Designing a minibinder against a nicotinate-nucleotide adenylyltransferase

The target, nicotinate-nucleotide adenylyltransferase from Thiofilum: MIGLLGGTFDPIHFGHLRIALEVADALDLEQVRFIPNRVPPHRRQPLASGAERLMMIQAAIQGESRFVADDRELRQDKTSYTVHTLQALHQEFPHQSWAFIIGVDAFLPLQSWFEWQNLFKLTHFIVVGRPGYALTNPSETAWFQPYLVDSVADLTRHSVGKVLPIGIQGLDISATQLRNMIAREQNPRYLTPDSVCAMIKAQQLYKNKV

The starting design, a 71-residue minibinder: MSAALSAADEALLEHLERRFGMSPEERERFRELYRRAREREGEEARHFLGDKAGAFEDAEEIIELLERALR

Co-folded model of the target and the binder:
Amino acid sequence: MIGLLGGTFDPIHFGHLRIALEVADALDLEQVRFIPNRVPPHRRQPLASGAERLMMIQAAIQGESRFVADDRELRQDKTSYTVHTLQALHQEFPHQSWAFIIGVDAFLPLQSWFEWQNLFKLTHFIVVGRPGYALTNPSETAWFQPYLVDSVADLTRHSVGKVLPIGIQGLDISATQLRNMIAREQNPRYLTPDSVCAMIKAQQLYKNKV
Amino acid sequence: MSAALSAADEALLEHLERRFGMSPEERERFRELYRRAREREGEEARHFLGDKAGAFEDAEEIIELLERALR
Repeated sequence: MIGLLGGTFDPIHFGHLRIALEVADALDLEQVRFIPNRVPPHRRQPLASGAERLMMIQAAIQGESRFVADDRELRQDKTSYTVHTLQALHQEFPHQSWAFIIGVDAFLPLQSWFEWQNLFKLTHFIVVGRPGYALTNPSETAWFQPYLVDSVADLTRHSVGKVLPIGIQGLDISATQLRNMIAREQNPRYLTPDSVCAMIKAQQLYKNKV
Repeated sequence: MSAALSAADEALLEHLERRFGMSPEERERFRELYRRAREREGEEARHFLGDKAGAFEDAEEIIELLERALR
């Protein structure tokens, strides 16, 4: 089973890396693939390019053999729908079981995603939240009850199509906070790997001269 | 003028406004942009926003996404 972690990664930080590592350990994942989204150019904020975000991911994951950077969405000429990314992965790896790693707040509106029912034919969902969080609002949770499992053992009896909520400690770090700190000439050390800090400095990323 | 926003549209917008803690000004701007995108692209606007909002970390990123889509 291979985990998938999507995001902008602008920049990648220890919040991303800790989620990937804790899920990989909890599910005994063979690999976690970091899949940077293709993001249109931004006029109001400094953004790292797709190539710069990919290089920062590669630097950040160096030394962890289970982590791989996957640039498939960056190679597209348009922003990808998740179902198409998963179909491309299935074509490349036709016998692989996938575990899509997603935060609870991003998962709850999944029914709004393009072809959301077809996602369950292509992947499991690993819904991460803080330890002890509960999905108690029936109006938000009833739609995924048929997919729900309560253990890794139950998840692994199926190749795809299940939802496993897990509590992880993680780290409360956001890329927006990091970008704002860097724009204010504050030091991002210990929020992201030193290799990423070095790249941000060398490429003068996220500087705000207003 | 486009049709009124559907219940599915309203559910997504309310969720994102709550998730990102949008100010009244941000909510007004966000809804204005979404109605224009919905009018131009139909329900593809909702599917695109729903799919992409999972990757974003604040209200400014969502608003910028919609502004660019409308150019």

Every structure and effect described here comes from computational prediction and an assessment of the modelled interface, with nothing measured.

Binder helix 1 lies against target D105, A106, P109 and S112. Helix 3 meets target T79 to T82, W113 and F114, and reaches G7. The following binder loop touches target T8 and S174 to T176, while helix 4 faces target P40 to R44 and R179. Each variant is built on the current lead, initially the starting design, and compared with it. Swaps always refer to binder residues.

1. E44L, G50M, D58Q and R68H together are predicted to be severely damaging. In the lead, binder E44 hydrogen bonds to target Y81, G50 to target W113, D58 to target T176, and R68 to the backbone of target P40 and P41. The variant cannot be placed reliably on the target, so its new contacts are unknown and no single swap can be blamed.

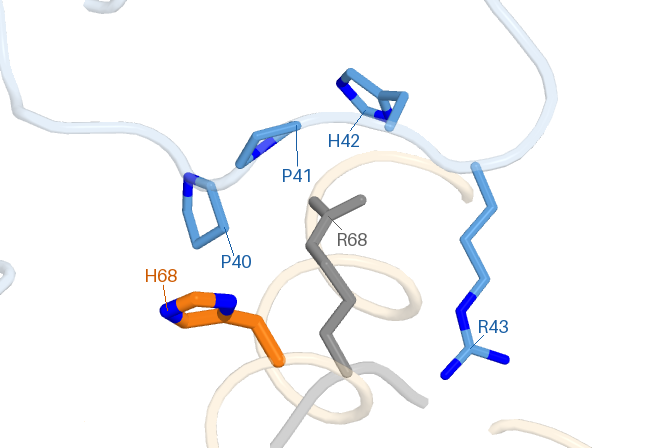
R68H beside target P40 to R43, with the old side chain in gray, the new one in orange and target residues in blue. Here and below, any dashes link polar atoms that lie close in one sampled model; the text goes by what most predictions agree on, which may be fewer bonds.

2. With G50I, predicted binding is much weaker. Binder G50, in helix 3, hydrogen bonds through its backbone to target W113, and with isoleucine there the complex has no dependable pose. Glycine lets a helix approach its partner closely, so a bulky, branched side chain probably does not fit.

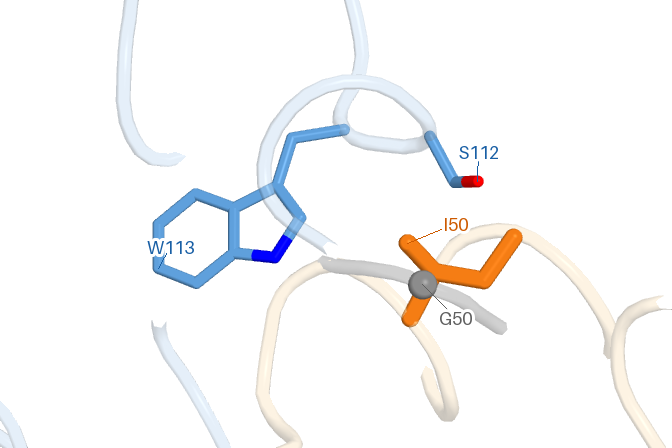
G50I with target S112 and W113.

3. F56V with R68N has a positive predicted effect. Binder F56, in the loop, rests on target T8, whereas valine makes no lasting contact. In helix 4, binder N68 trades arginine's bonds to the backbone of target P40 and P41 for a hydrogen bond to target H42, against which it still packs. Binder E57 also stops packing on target A175. A short neutral amide may suit a loop bearing target R43 and R44 better than another positive charge, but neither swap is isolated. Both enter the current lead.

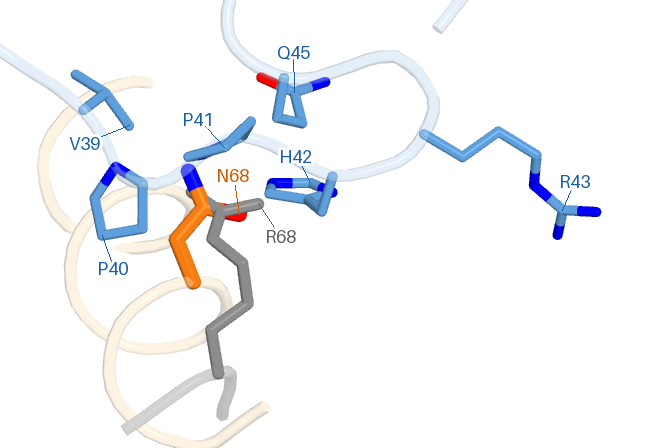
R68N near target P40, P41, H42 and R43.

4. E14A is predicted to be tolerated, with essentially no change. Neither residue at this helix 1 position holds a contact with the target, which probably explains the indifference. Elsewhere, binder E61 gains a hydrogen bond to target T176 and binder E64 a salt bridge to target R44, while binder N68 loses its bond to target H42. The swap is not kept.

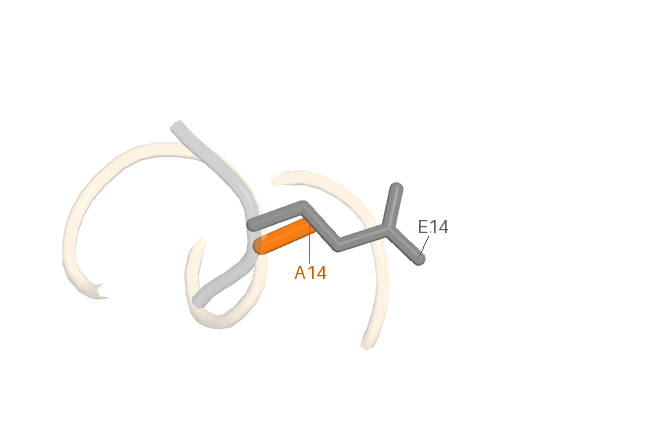
E14A, with no target residue near enough to be drawn.

5. For R19G, E57K, E64L and N68L, the predicted effect is strongly negative. In the lead, binder R19 packs on target D105 and A106, E64 on target Q45, and N68 bonds to target H42. Binder E57 hydrogen bonds to target H13, H16 and the backbone of A175. No trustworthy complex emerges for the variant. Lysine cannot accept hydrogen bonds as glutamate does, and glycine can loosen a helix, but either is only a possible cause.

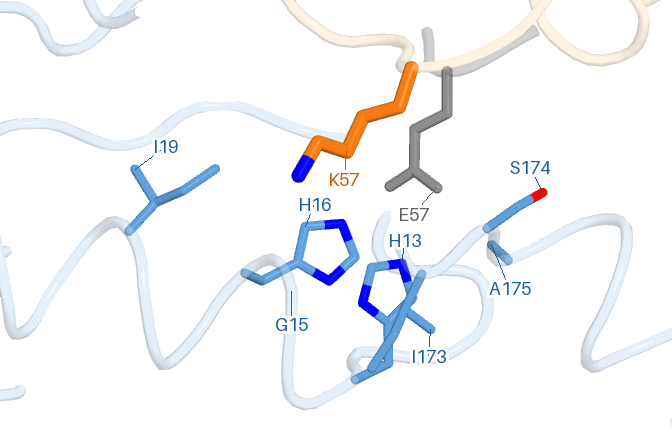
E57K among target H13, H16, S174 and A175.

6. G54F is predicted to be advantageous. Binder G54, in helix 3, only grazes target A106 and W113, while phenylalanine packs against target G6, F100 and W113. The ring appears to fill a hydrophobic pocket that glycine leaves empty. Compare position 50: two glycines one helical turn apart can have very different room around them. F54 joins the current lead.

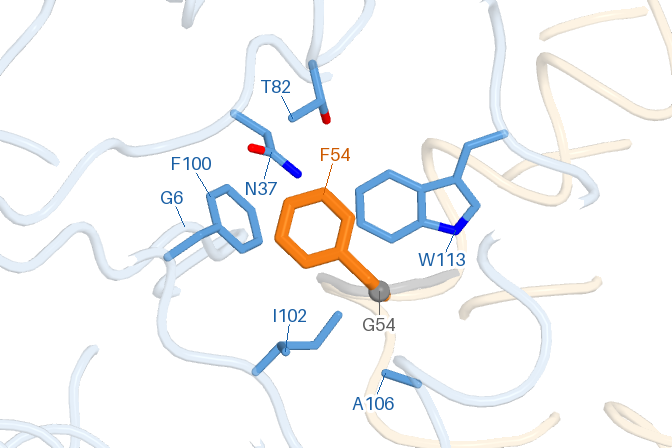
G54F surrounded by target G6, F100, I102, A106 and W113.

7. Combining E44R, E57K, E60D and E61I makes predicted binding much weaker. Binder position 44 loses its hydrogen bond to target Y81, and position 57 its bonds to target H16 and the A175 backbone. Positions 60 and 61 lose salt bridges to target K209 and R179, respectively. The replacements make glancing contacts at most, although binder H47 gains packing on target W113. This surface seems to favor well-placed acids, though their individual worth cannot be separated here.

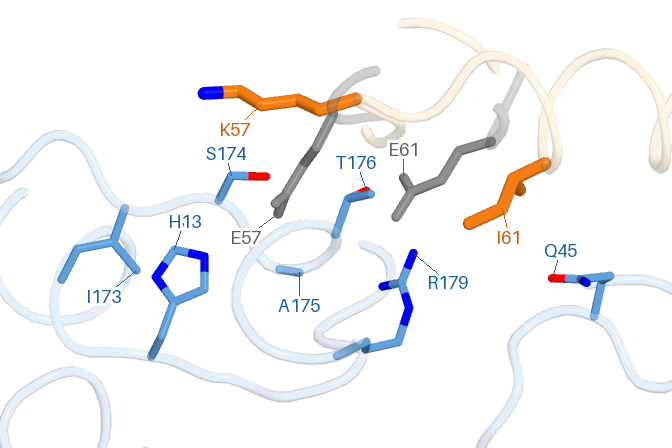
E57K and E61I with target H13, Q45, A175, T176 and R179.

8. D51S with A55R is predicted to be highly damaging. Binder D51, in helix 3, packs on target Y81, T82 and W113 and hydrogen bonds to both the side chain and backbone of T82. Serine keeps the Y81 packing and bonds to the backbone of target F114 instead. Binder A55 simply rests on target G7, while arginine also reaches target G6 and N37, bonds to the backbone of G7 and I35, and forms a salt bridge with E73. These additions do not rescue the pair, so a richer set of contacts need not mean a better design.

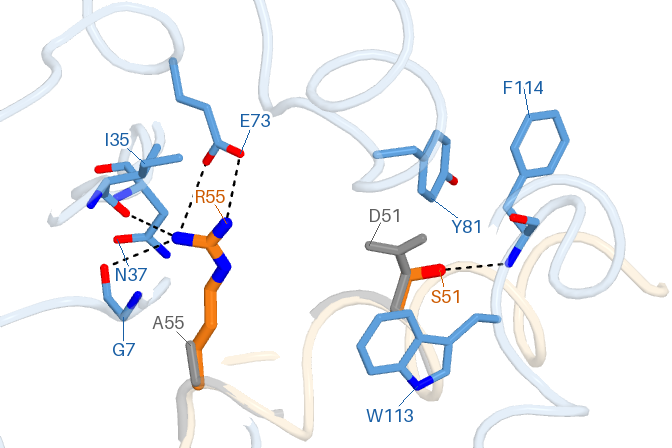
A55R and D51S with target G7, I35, N37, E73, Y81 and W113.

9. E61W has a negative predicted effect. Binder E61, in helix 4, forms a salt bridge with target R179. Tryptophan gives this up, packing on target T8, D10, V39 and L47 and hydrogen bonding to D10. The charge pair is apparently worth more than the added bulk.

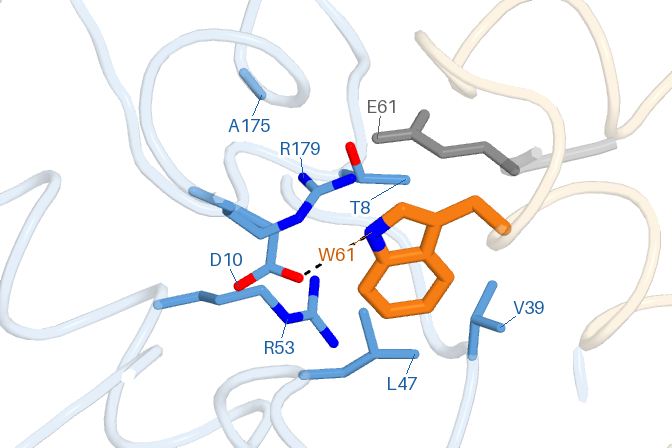
E61W near target T8, D10, V39, L47 and R179.

10. With D51S alone, predicted binding is much weaker. Serine again abandons target T82 and W113, keeping Y81 and bonding to the F114 backbone, and a new hydrogen bond from binder R71 to target H42 does not compensate. A short hydroxyl probably cannot replace a carboxylate that engages both the backbone and side chain of T82. This swap could account for the loss in variant 8, leaving the effect of A55R unresolved.

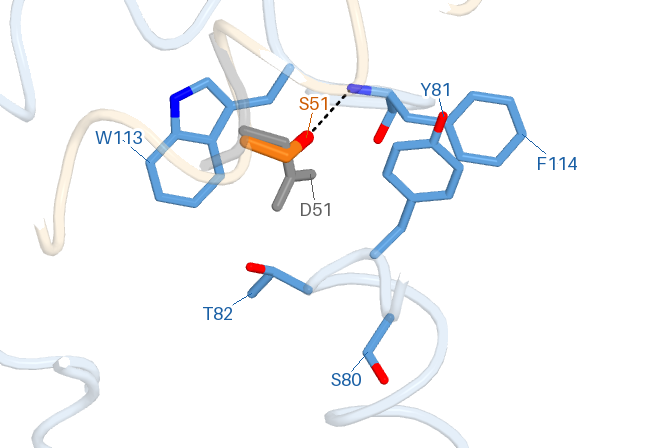
D51S with target Y81, T82, W113 and F114.

11. The predicted effect of F48V with E57Q is strongly negative. Binder F48, in helix 3, spans target T79 and Y81, but valine reaches only Y81. Binder Q57 keeps the hydrogen bond to target H16 and loses the one to the A175 backbone. Binder F54 gains packing on target I102. The smaller hydrophobic surface, the missing carboxylate or both may be responsible.

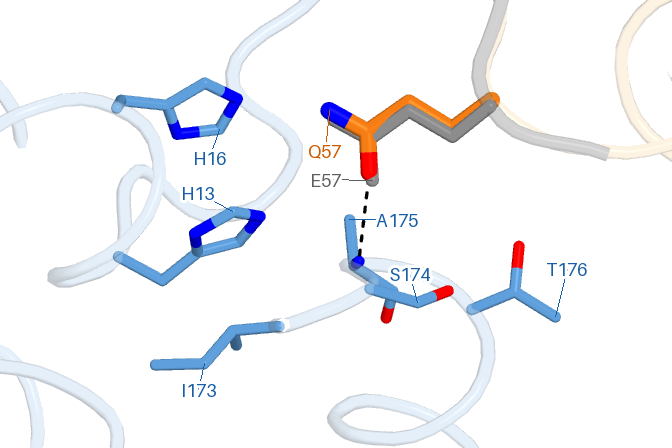
E57Q beside target H13, H16, S174 and A175.

12. D58E is predicted to be damaging. Binder D58, in the loop, packs on target T176 and hydrogen bonds to it. Glutamate retains only the packing, while binder E57 gains contact with target S174. Since the charge is unchanged, the extra methylene probably carries the carboxylate out of bonding position.

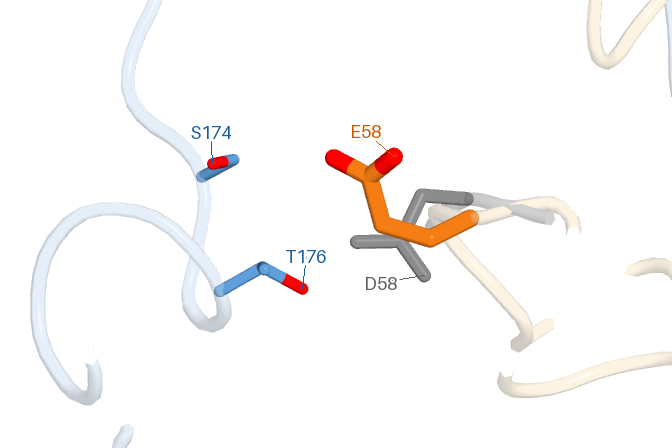
D58E next to target S174 and T176.

13. D58K, E64Y, E67M and N68R give much weaker predicted binding. In the lead, binder D58 bonds to target T176 and E64 packs on target H42, while E67 and N68 merely brush target R43 and P40 to P41, respectively. The variant finds no convincing placement. Removing acids and adding bases near target R43, R44 and R179 may cause repulsion, but there are no new contacts to confirm this.

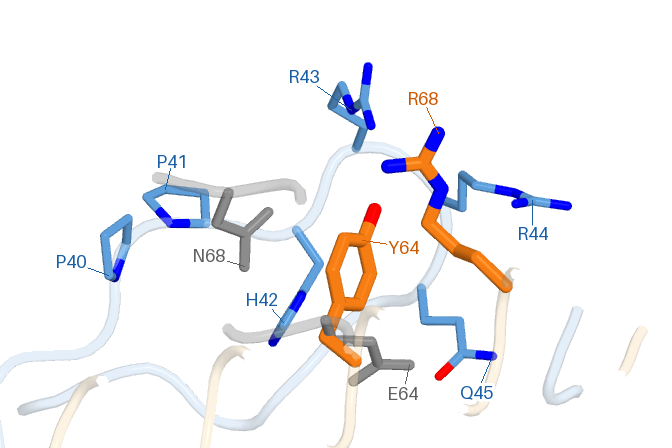
E64Y and N68R near target P40 to Q45, with the variant superimposed on the earlier design's pose.

14. R18Y, K52R, F54D and E61D are together predicted to be very damaging. Binder Y18, in helix 1, loses arginine's salt bridge to target E140. Binder D54 lies against target I102, A106 and W113, no longer reaching G6 or F100. The conservative swaps preserve their contacts: binder R52 with target T79 and the S80 backbone, and binder D61 with target R179. Despite a new backbone bond between binder A55 and target T8, a charge in the hydrophobic pocket is probably costly, and the lost salt bridge may contribute.

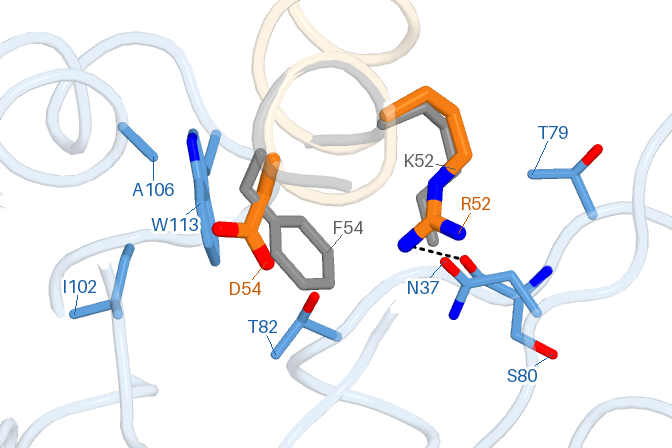
F54D and K52R with target T79, S80, I102, A106 and W113.

15. For R19L, F48W, G50E and E64T, predicted binding is far weaker. The lead uses these positions to contact target D105 and A106, T79 and Y81, W113, and H42, respectively. The variant's position on the target is too uncertain to interpret. Like variants 1 and 2, it puts a large side chain at binder position 50, making G50E a reasonable suspect.

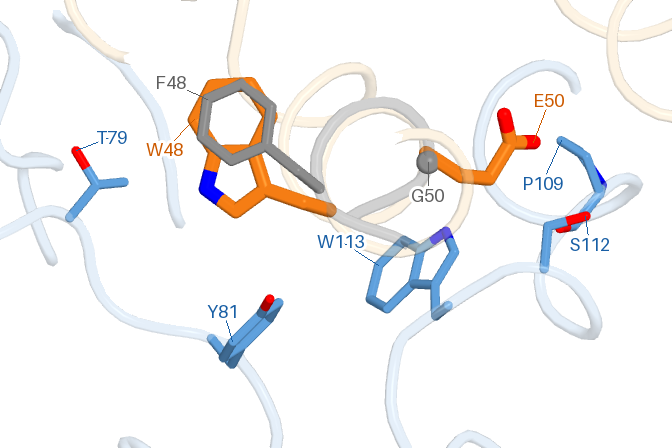
G50E and F48W near target T79, Y81, S112 and W113.

16. E14A, E28R, D51E and N68R have a large negative predicted effect. Binder positions 14 and 28 stay off the interface, and R68 packs on target P40, which N68 only skims. Binder E51 keeps its packing on target Y81 and W113 and its bond to the T82 backbone, but loses the packing and side-chain bond with T82. Together with D51S, this suggests that aspartate's exact reach matters, although D51E is not isolated.

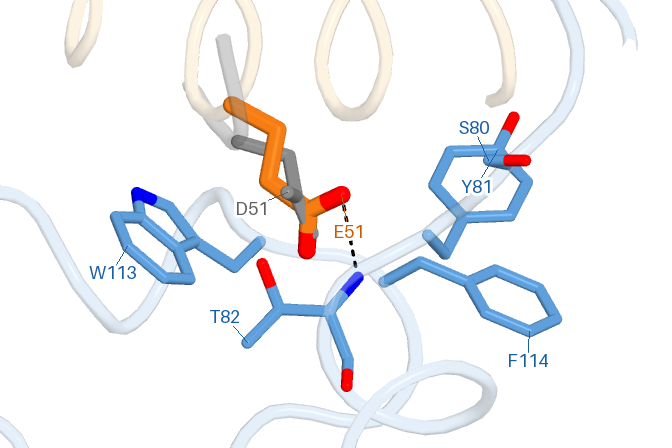
D51E with target Y81, T82, W113 and F114.

17. A4E, E41F, I62V and R71E are together predicted to be advantageous. Binder positions 4, 41 and 62 make no persistent target contact before or after. Binder R71, at the C-terminus, presses against the equally positive target R43, whereas glutamate makes no lasting contact. Binder H15 also loses packing on target D105. Relief of repulsion is a plausible explanation, but the other swaps could act through the binder's fold or overall charge. All four pass into the current lead.

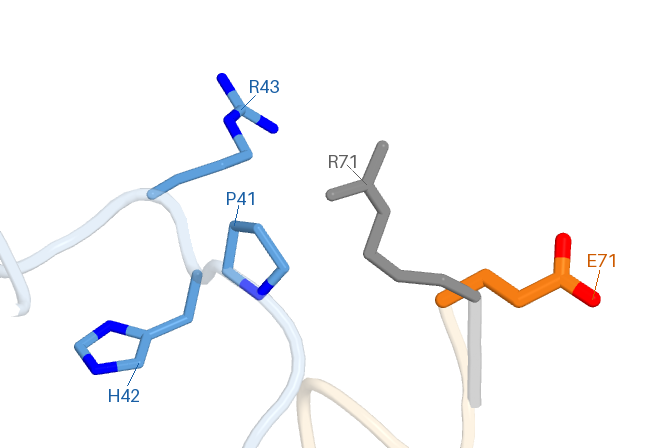
R71E near target P41, H42 and R43.

18. With G50A, E61R, E64R and E67V, predicted binding is weaker. Binder A50 keeps the backbone bond to target W113 and packs on S112 and W113, so a methyl group appears to fit. Binder R61 forms a salt bridge with target D10 and packs on L47, but now sets a like charge beside R179, its former partner. Binder R64 preserves the contacts with target H42, while V67 loses the salt bridge to target R44. Small gains and losses also occur around target S112 and W113. The lost charge pairs on helix 4 are the likeliest cause.

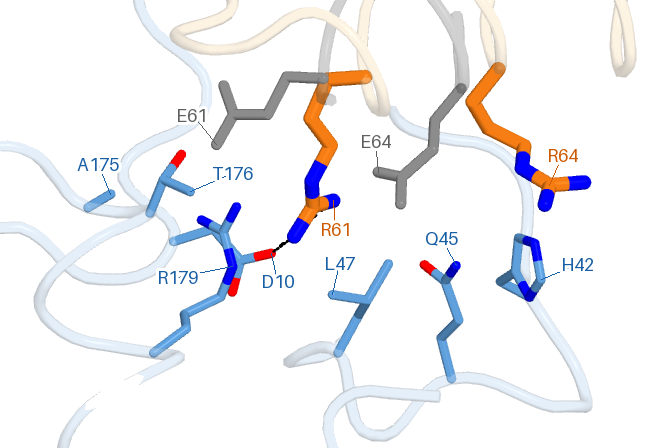
E61R and E64R with target D10, H42, Q45, L47 and R179.

The best design overall is variant 17, which carries A4E, E41F, G54F, F56V, I62V, R68N and R71E. Its predicted binding is much stronger than that of the starting design, and its interface is modelled with confidence.

Its sequence: MSAELSAADEALLEHLERRFGMSPEERERFRELYRRARERFGEEARHFLGDKAFAVEDAEEVIELLENALE

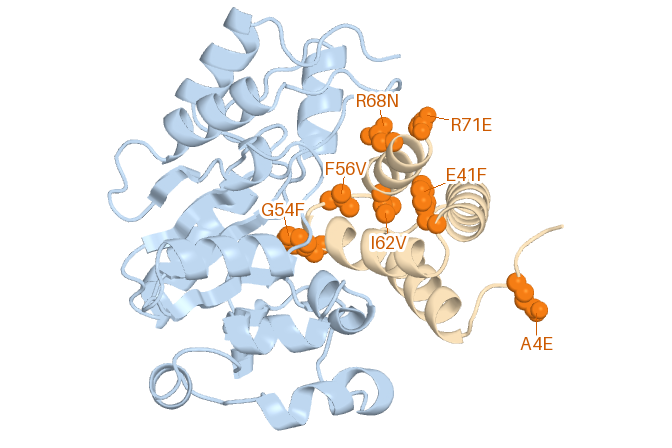
The final complex, with the target in pale blue, the binder in pale orange and side chains that differ from the start as orange spheres.

What does this target want from a binder? On binder helix 3, the predictions favor very little bulk at position 50 beside target W113, aspartate at 51 to bond with target T82, and a large hydrophobic ring at 54 against target G6, F100 and W113. In the binder loop, they favor aspartate at 58 for target T176, and on helix 4 an acid at 61 for target R179. Each of these positions has support from a single swap.

Evidence from combined swaps, which is less certain, supports binder E57 for target H13, H16 and the A175 backbone, binder F48 against target Y81, and acids at binder 44, 60 and 67 for target Y81, K209 and R44. Binder L12, H15 and R19 continue to hold helix 1 against the target surface from D105 to S112.

The predictions disfavor large side chains at binder 50, changing the length of the aspartates at 51 and 58, and trading the salt bridge at 61 for bulk. They also suggest keeping charge out of the pocket around binder 54, and keeping positive side chains away from target R43, R44 and R179.